# Mutating a nanobody against a cyanobacterial DUF433 protein

The target, a DUF433 domain-containing protein from Cyanophyceae (possibly just one domain of it): MIQSLIQLHDYFYVLASDDIRIKGTRISIEQILYEYLYNHQSPEEIQKHFTTVTLEQIYATILYYFRNQEQVSDYLENWLTATNQAETEHDQNPPTVVKRLLKLKAEQEAVKVSQECP

The starting nanobody (VHH): QVKLQESGGGLVQPGGSLRLSCASSVPLSKFDEFGWYRQAPGKQRELVAGILSSGITYYADSVKGRFTISRDDAKNTVFLQMNSLTTEDTAVYYCNAYLRRGGGEYDYWGQGTQVTVSS

In silico complex, binder last:
Amino acid sequence: MIQSLIQLHDYFYVLASDDIRIKGTRISIEQILYEYLYNHQSPEEIQKHFTTVTLEQIYATILYYFRNQEQVSDYLENWLTATNQAETEHDQNPPTVVKRLLKLKAEQEAVKVSQECP
Amino acid sequence: QVKLQESGGGLVQPGGSLRLSCASSVPLSKFDEFGWYRQAPGKQRELVAGILSSGITYYADSVKGRFTISRDDAKNTVFLQMNSLTTEDTAVYYCNAYLRRGGGEYDYWGQGTQVTVSS
């Protein structure tokens, strides 16, 4: 039985036009929908990657996309454009290499800060 | 080093109030978001409230209307005002600072402050 007071929009925090998150988590709908639409992952496989998100919440996110396809497609396109632009500005090499180098650099800064810890 | 220090926890009766503070060793403007999380014994840490650099706030359903997250950039401090407390709110409360930079995501955590709601 579906709870009579739960509406589809009640699954989400709409924080801004470009920031829609699954309630109870910091996980954004674009993280879920990217896996479903572009990486062709099943809801069950997606849930394995996002263990704080329930299967119910994943299906709600997919339904939200299909109920609002034009708006959510624009949302996803804007997110993908911003993500690719950020990667291009930081790296002319493959994105994975840049992400590894930036991670290493951040870890080195964290080590320096912790060694200077009072 | 980023250091977050929570304070304001303690023992309080049901229906009472507490105000938690989270002092940051660096300006709050360095981060994209702050949050309060809590963890009761034997349970997973759960999100309680968040506040974005834009000032937008959001809350777990279980605390909405009773708790208020706020920030004071001049004091480098984030607050959680907790009203109408019940025994279900008993937990260790953690301050979190969140930063997205260069394709990576970084979380910084305080040590936690105990909140106990008991008659």
């Amino acid at each position: 039985m579906i709870q009579s007071l739960i509406q589809l929009h009640d699954y989400f925090y709409v924080l801004a036009s470009d920031d829609i998150r699954i309630k109870g988590t910091r996980i954004s709908i674009e993280q879920i929908l990217y896996e479903y639409l572009y990486n062709h992952q099943s809801p069950e496989e997606i849930q394995k990657h996002f263990t704080t998100v329930t299967l119910e919440q994943i299906y709600a996110t997919i339904l939200y996309y299909f109920r609002n396809q034009e708006q959510v497609s624009d949302y996803l396109e804007n997110w993908l454009t911003a993500t690719n632009q950020a990667e291009t500005e930081h790296d002319q090499n493959p994105p994975t290499v840049v992400k590894r180098l930036l991670k290493l650099k951040a870890e080195q800064e964290a080590v320096k800060v912790s060694q200077e810890c009072p | 080093q980023v250091k977050l220090q929570e304070s304001g926890g303690g023992l309080v009766q049901p229906g009472g109030s507490l105000r938690l503070s989270c002092a940051s060793s660096v300006p709050l403007s360095k981060f994209d978001e702050f949050g309060w999380y809590r963890q009761a014994p034997g349970k997973q840490r759960e999100l309680v409230a968040g506040i974005l650099s834009s000032g937008i706030t959001y809350y777990a359903d279980s605390v909405k209307g009773r708790f208020t997250i706020s920030r004071d950039d001049a004091k480098n401090t984030v607050f959680l005002q907790m009203n109408s407390l019940t025994t279900e709110d008993t937990a260790v409360y953690y301050c979190n600072a969140y930063l997205r930079r260069g394709g990576g995501e970084y979380d910084y955590w305080g040590q936690g402050t105990q909140v106990t709601v008991s008659s």

The target site comprised strand residues Tyr13, Leu15, Asp19 and Arg21, a loop from Lys23 to Arg26, and helical residues Thr83, Ala86, Glu87 and His90. Numbering runs sequentially along each chain, with no antibody scheme. All structures and binding effects here were computed, and none was measured.

At the start, target Arg26 formed salt bridges with binder Glu33 and Asp107, hydrogen-bonded to Tyr37 and Asn96, and lay against Tyr98. In the binder's CDR2, Leu52, Ile56 and Tyr58 gathered around target Leu15. Each step was built on and compared with the reference, meaning the best design up to that point.

## Step 1: I56Y

I56Y was predicted to impair binding, so the starting design remained the reference. Ile56 in CDR2 had rested against target Leu15, whereas the tyrosine variant could not be placed reliably on the target. A long, rigid ring may have been too bulky for a spot that suited a compact aliphatic side chain.

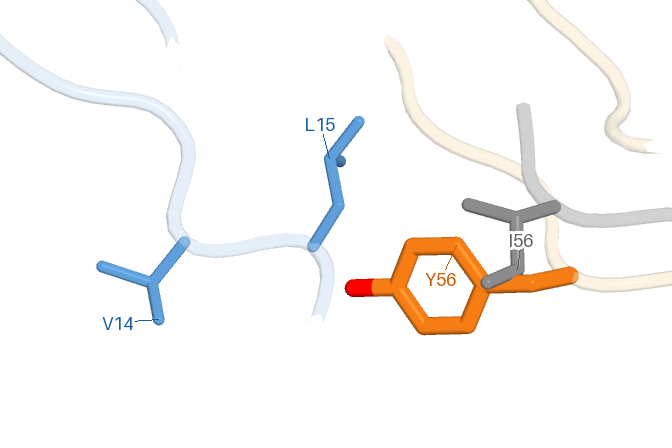
I56Y near target Val14 and Leu15, with the old side chain in gray, the new one in orange and target residues in blue. The close-ups each come from a single predicted structure, whose polar contacts are dashed; the text goes by what most predictions agree on, which may be fewer bonds.

## Step 2: G103L and G104D

The calculation favored G103L with G104D, and this design became the reference. Neither CDR3 glycine had made a lasting contact with the target. In the shifted pose, Leu103 leaned on target Thr83, while Asp104 found no regular partner. The added nonpolar contact was a plausible source of the gain, but replacing glycines can also stiffen a loop, and the mutations were not tested separately.

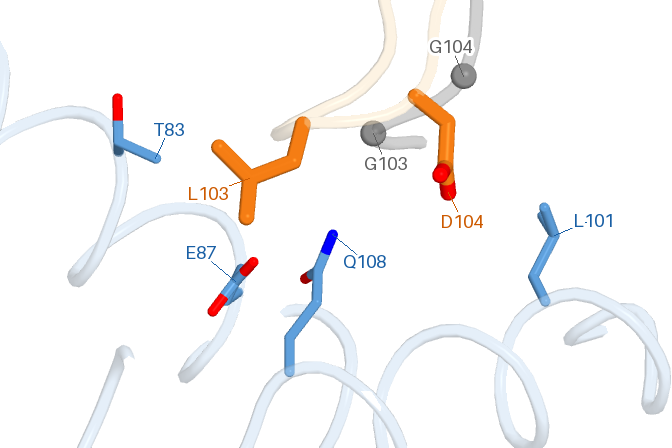
G103L and G104D with target Thr83, Glu87, Leu101 and Gln108.

## Step 3: N96F

N96F was predicted to improve binding and was carried forward. In CDR3, Asn96 had hydrogen-bonded to target Arg26, and Phe96 packed against that arginine instead. The binder moved, giving up the salt bridge from Glu33 to Arg26, the hydrogen bond from Tyr58 to target Arg21, and most of Tyr98's contact with Arg26. Leu103 now lay against target Glu87.

An aromatic face can pair well with arginine's flat, positively charged guanidinium group, which may explain why the trade paid despite the lost polar bonds.

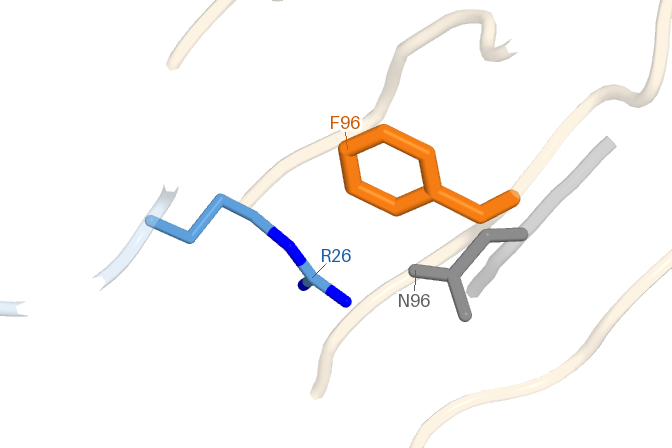
N96F beside target Arg26.

## Step 4: Y58D and Y98I

Together, Y58D and Y98I were strongly disfavored by the calculation and were dropped. Binder Tyr58 had covered target Tyr13 and Leu15, while Tyr98 only grazed Arg26. The variant gave no dependable pose. Position 58 had more contact to lose, though this pair alone could not assign the blame.

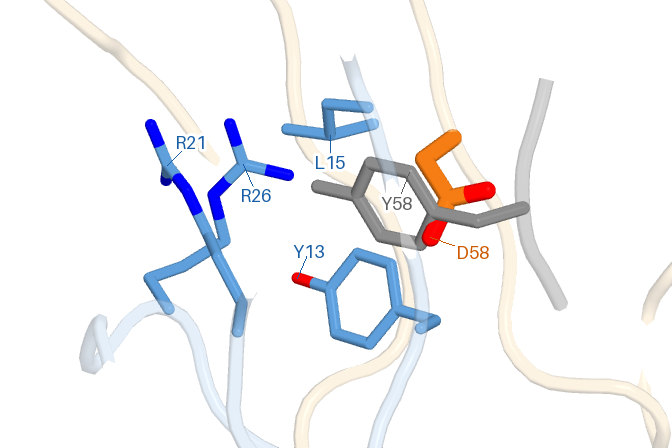
Y58D, from the double mutant, with target Tyr13, Leu15, Arg21 and Arg26.

## Step 5: Y58D

On its own, Y58D was predicted to impair binding severely, leaving the reference unchanged. Again no credible complex emerged, so this mutation was enough to produce a loss like that of step 4. Aspartate is short and charged, and it probably could not replace a ring spanning the largely nonpolar surfaces of target Tyr13 and Leu15.

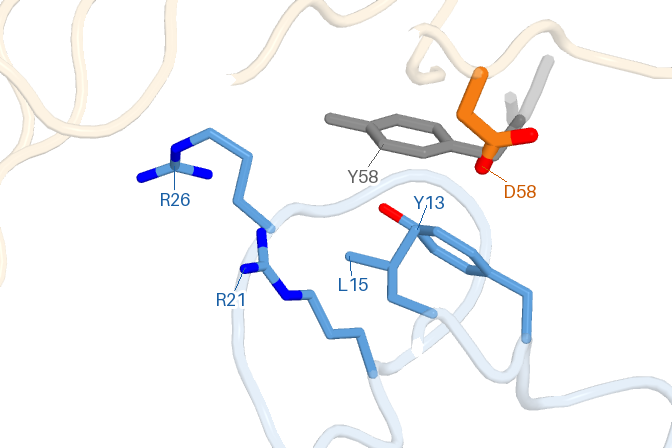
Y58D alone, with target Tyr13, Leu15, Arg21 and Arg26.

## Step 6: L52Y and Y58M

The combination of L52Y and Y58M was heavily disfavored and was not kept. Both original CDR2 residues had touched target Leu15, with Tyr58 also reaching Tyr13, and the variant's placement was uncertain. Methionine kept nonpolar character without the flat ring, while tyrosine added bulk at 52. Either could have upset the fit.

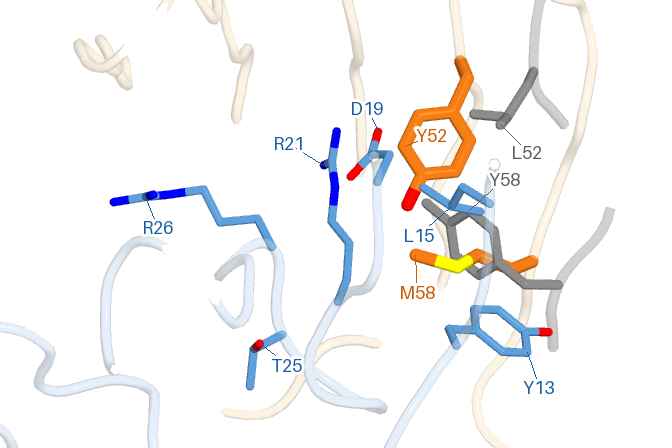
L52Y and Y58M with target Tyr13, Leu15, Asp19, Arg21, Thr25 and Arg26.

## Step 7: Y98N and L103T

Y98N with L103T left predicted binding about the same, so the reference stood. Asn98 brushed target Arg26 as lightly as the tyrosine had. Where Leu103 had packed against target Glu87, Thr103 only skimmed Arg26, Ile27 and Gln31.

In the altered pose, binder Tyr37 and Leu47 gained packing on Arg26, and binder Arg101 formed a salt bridge with target Asp18. Meanwhile, Tyr58 and Tyr59 lost their hold on target Tyr13, and binder Asp61 parted from target Lys23. These gains and losses apparently balanced.

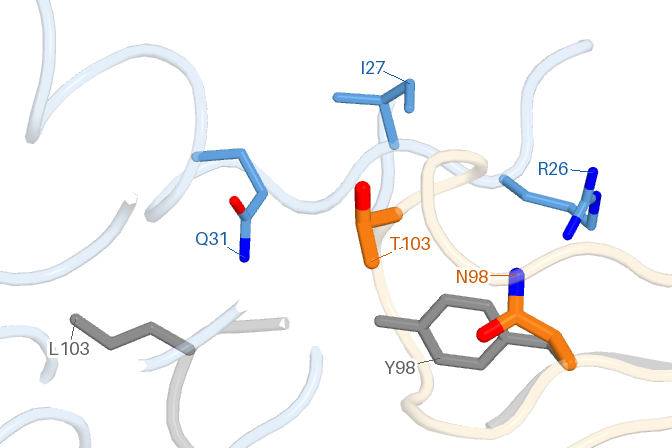
Y98N and L103T near target Arg26, Ile27 and Gln31, with the old binder laid onto the new pose.

## Step 8: L52I and F96Y

The calculation disfavored L52I plus F96Y, and neither was retained. Tyr96 still lay against target Arg26, but Ile52 made only glancing contact with target Leu15, Asp19 and Arg21. As the binder shifted, Ile56 left Leu15 and Leu103 left target Glu87.

Binder Tyr37 switched its hydrogen bond to the backbone of Arg26, and framework Gln44 and Leu47 gained hydrogen bonds to the backbones of target Thr51 and Gly24. These seemingly did not repay the looser packing, although either mutation could have caused the shift.

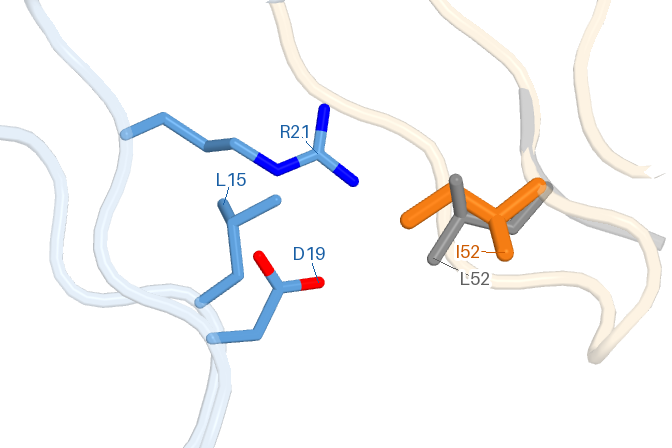
L52I near target Leu15, Asp19 and Arg21, with the old binder laid onto the new pose.

## Step 9: F96Y and D107A

A large predicted loss of binding followed F96Y with D107A, and the reference was kept. Both CDR3 positions had engaged target Arg26, Phe96 by packing and Asp107 through a salt bridge. No trustworthy pose was found. Since Tyr96 had still reached the arginine in step 8, removal of the negative charge was a reasonable suspect, though it was never isolated.

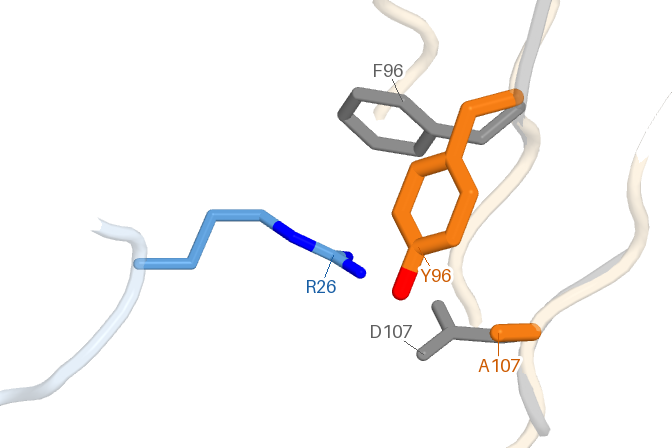
F96Y and D107A beside target Arg26, with the variant laid onto the earlier design's pose.

## Step 10: L52F and L103V

L52F and L103V were together predicted to impair binding and were discarded. Phe52 kept contact with target Leu15 and added Arg21, while Val103 lay against target Tyr34 instead of Glu87. The move pulled binder Ile56 off Leu15 and broke the backbone hydrogen bond between binder Tyr59 and target Tyr13.

Binder Tyr37 again turned to the Arg26 backbone and also met target Thr52, and Leu47 made a backbone hydrogen bond with target Gly24. As in step 8, new framework contacts did not appear to offset a disturbed CDR2.

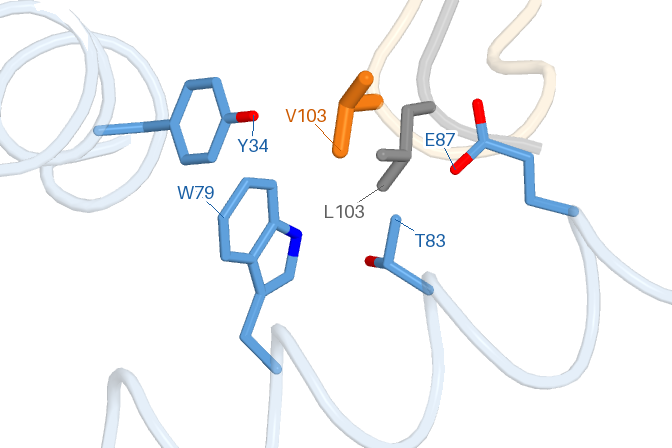
L103V with target Tyr34, Trp79, Thr83 and Glu87, the old binder laid onto the new pose.

## Step 11: Y58I and F96P

The calculation strongly disfavored Y58I with F96P, so the reference held. The variant, which had no convincing pose, lacked both the ring over target Tyr13 and Leu15 and the ring against target Arg26. Proline may also have distorted the backbone at the base of CDR3.

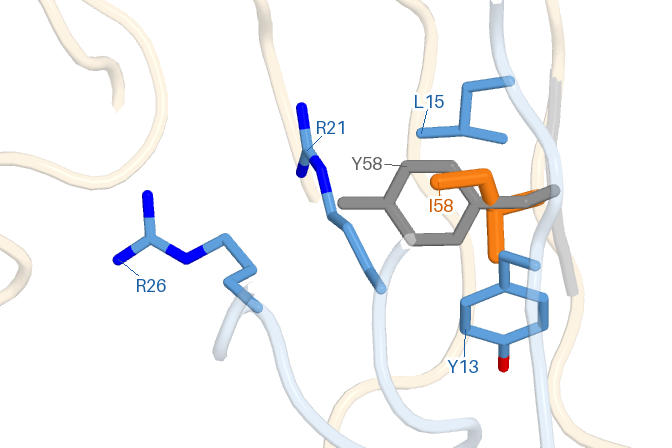
Y58I near target Tyr13, Leu15, Arg21 and Arg26, with the variant laid onto the earlier design's pose.

## Step 12: F96N and L99R

F96N with L99R was predicted to impair binding greatly and was set aside. Asn96 recovered its hydrogen bond to target Arg26, and Tyr98 settled back against that residue as the pose shifted. CDR3 position 99 had no consistent target contact as either leucine or arginine. The result agreed with the preference for phenylalanine in step 3, though Arg99 may have added a cost that the contacts did not reveal.

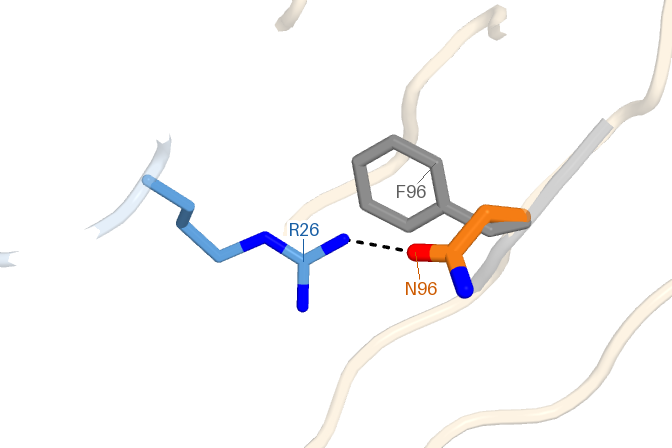
F96N beside target Arg26, with the old binder laid onto the new pose.

## Step 13: L52F and Y59K

Pairing L52F with Y59K was sharply disfavored, and the reference stayed in place. Leu52 had packed against target Leu15, and Tyr59 had made a backbone hydrogen bond with target Tyr13. The variant could not be positioned with confidence. Lysine can make the same backbone bond, so any harm from it may have been indirect, perhaps through the shape of CDR2. Phe52 had also been part of the disfavored design in step 10.

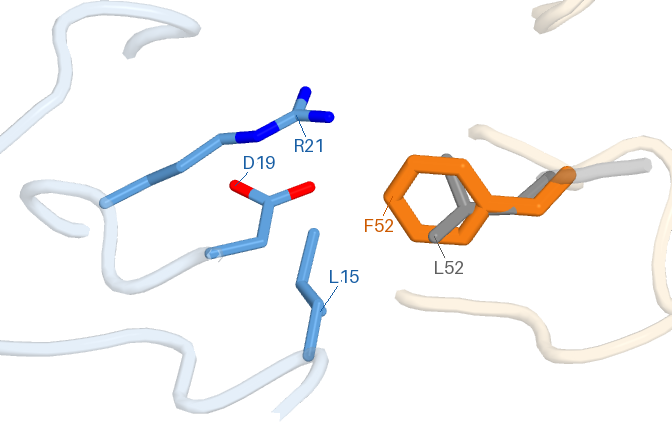
L52F near target Leu15, Asp19 and Arg21, with the variant laid onto the earlier design's pose.

## Step 14: I56Y and F96W

Predicted binding was badly impaired by I56Y with F96W, and both were rejected. Larger rings replaced the side chains touching target Leu15 and Arg26, and no reliable complex resulted. Because I56Y had already been disfavored alone, this step said little about tryptophan at 96.

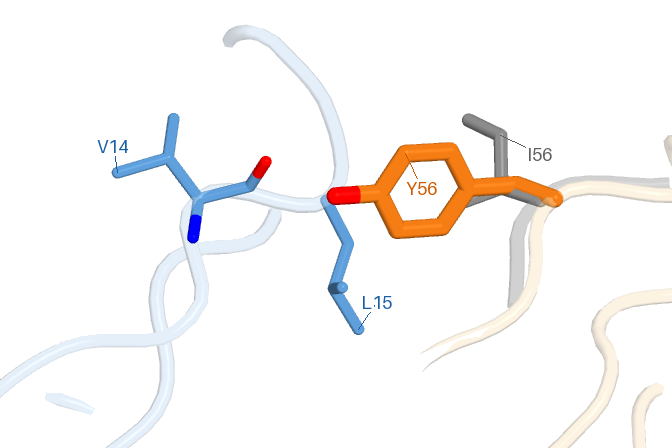
I56Y near target Val14 and Leu15, with the variant laid onto the earlier design's pose.

## Step 15: E33A and Y58F

E33A with Y58F was strongly disfavored by the calculation and went no further. Glu33 in CDR1 had formed a salt bridge with target Arg21, and Tyr58 had covered target Tyr13 and Leu15. The variant's pose was unresolved. Phenylalanine preserved the ring, which made the lost charge the likelier cause, but a role for the tyrosine hydroxyl could not be excluded.

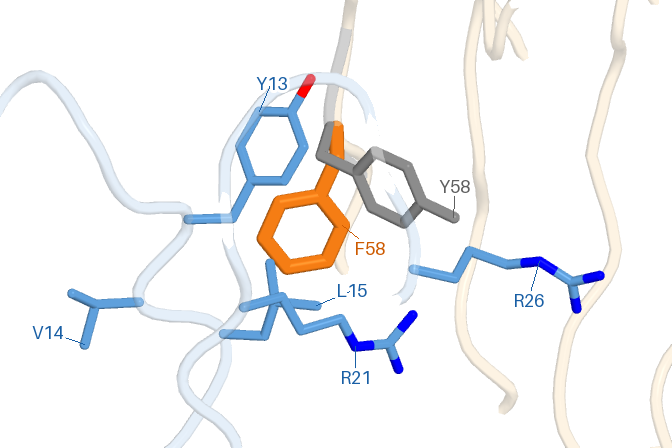
Y58F near target Tyr13, Val14, Leu15, Arg21 and Arg26, with the variant laid onto the earlier design's pose.

## Step 16: I56V and Y98F

I56V with Y98F was predicted to improve binding, giving a new reference. The pose shifted, yet Val56 still packed against target Leu15, and Phe98, like the tyrosine, only just reached target Arg26. The contacts did not explain the gain, and neither small trim could be credited alone.

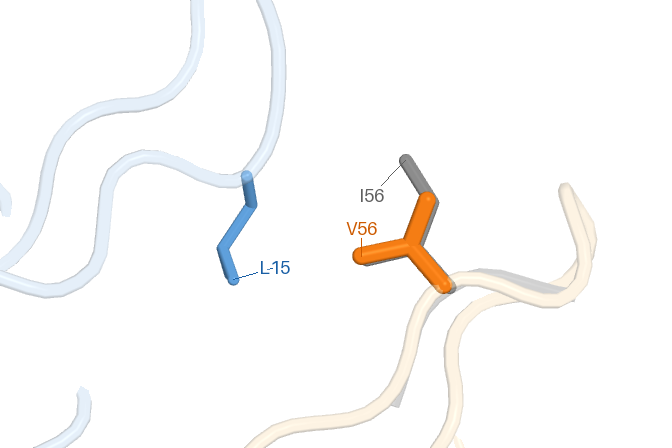
I56V beside target Leu15.

## Step 17: R101E

R101E made essentially no difference to predicted binding and was not adopted. Neither arginine nor glutamate at this CDR3 position held a lasting target contact, although the pose moved. Tolerance of a charge reversal suggested that the side chain lay outside the working interface.

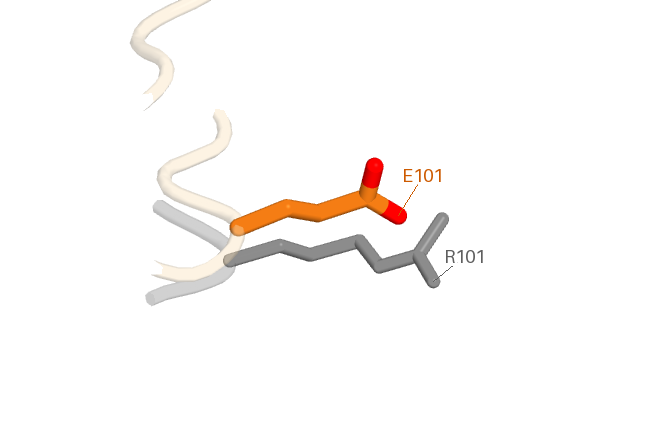
R101E, with no target residue close enough to be drawn.

## The best design and what the target wants

The best design, from step 16, carried I56V, N96F, Y98F, G103L and G104D: QVKLQESGGGLVQPGGSLRLSCASSVPLSKFDEFGWYRQAPGKQRELVAGILSSGVTYYADSVKGRFTISRDDAKNTVFLQMNSLTTEDTAVYYCFAFLRRGLDEYDYWGQGTQVTVSS

The calculation favored it by a wide margin over the start, though its interface was modelled with only moderate confidence.

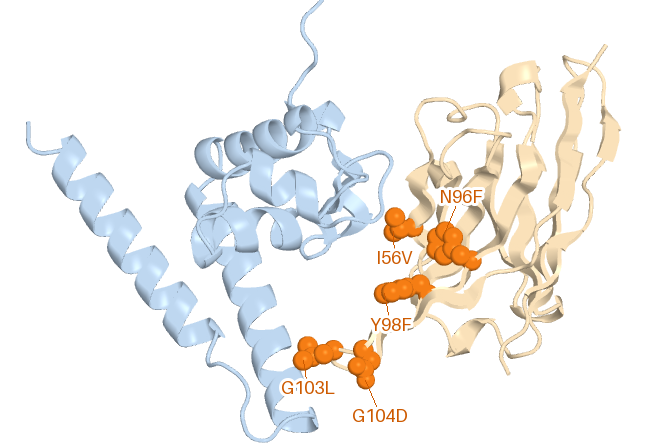
The final complex, with the target in pale blue, the binder in pale orange and side chains that differ from the start as orange spheres.

Around target Arg26, the predictions favored a ring from binder Phe96 alongside a salt bridge from Asp107 and a hydrogen bond from Tyr37, with Leu47 lying along target Gly24 to Arg26. Binder Glu33 and Asp61 supplied negative partners for target Arg21 and Lys23. Both designs that removed Glu33 or Asp107 fared much worse, though each carried another mutation.

At target Tyr13 and Leu15, the predictions favored Tyr58, Leu52 and a compact aliphatic residue at 56, supported by Tyr59's backbone hydrogen bond. The clearest things to avoid were aspartate at 58 and tyrosine at 56, each disfavored alone. All other replacements at 52 and 58 came in disfavored pairs.

Binder Leu103 extended the interface to target Thr83, Ala86 and Glu87, although a differently posed design did about as well without it. Positions 98 and 101 made little contact and looked the most open to variation.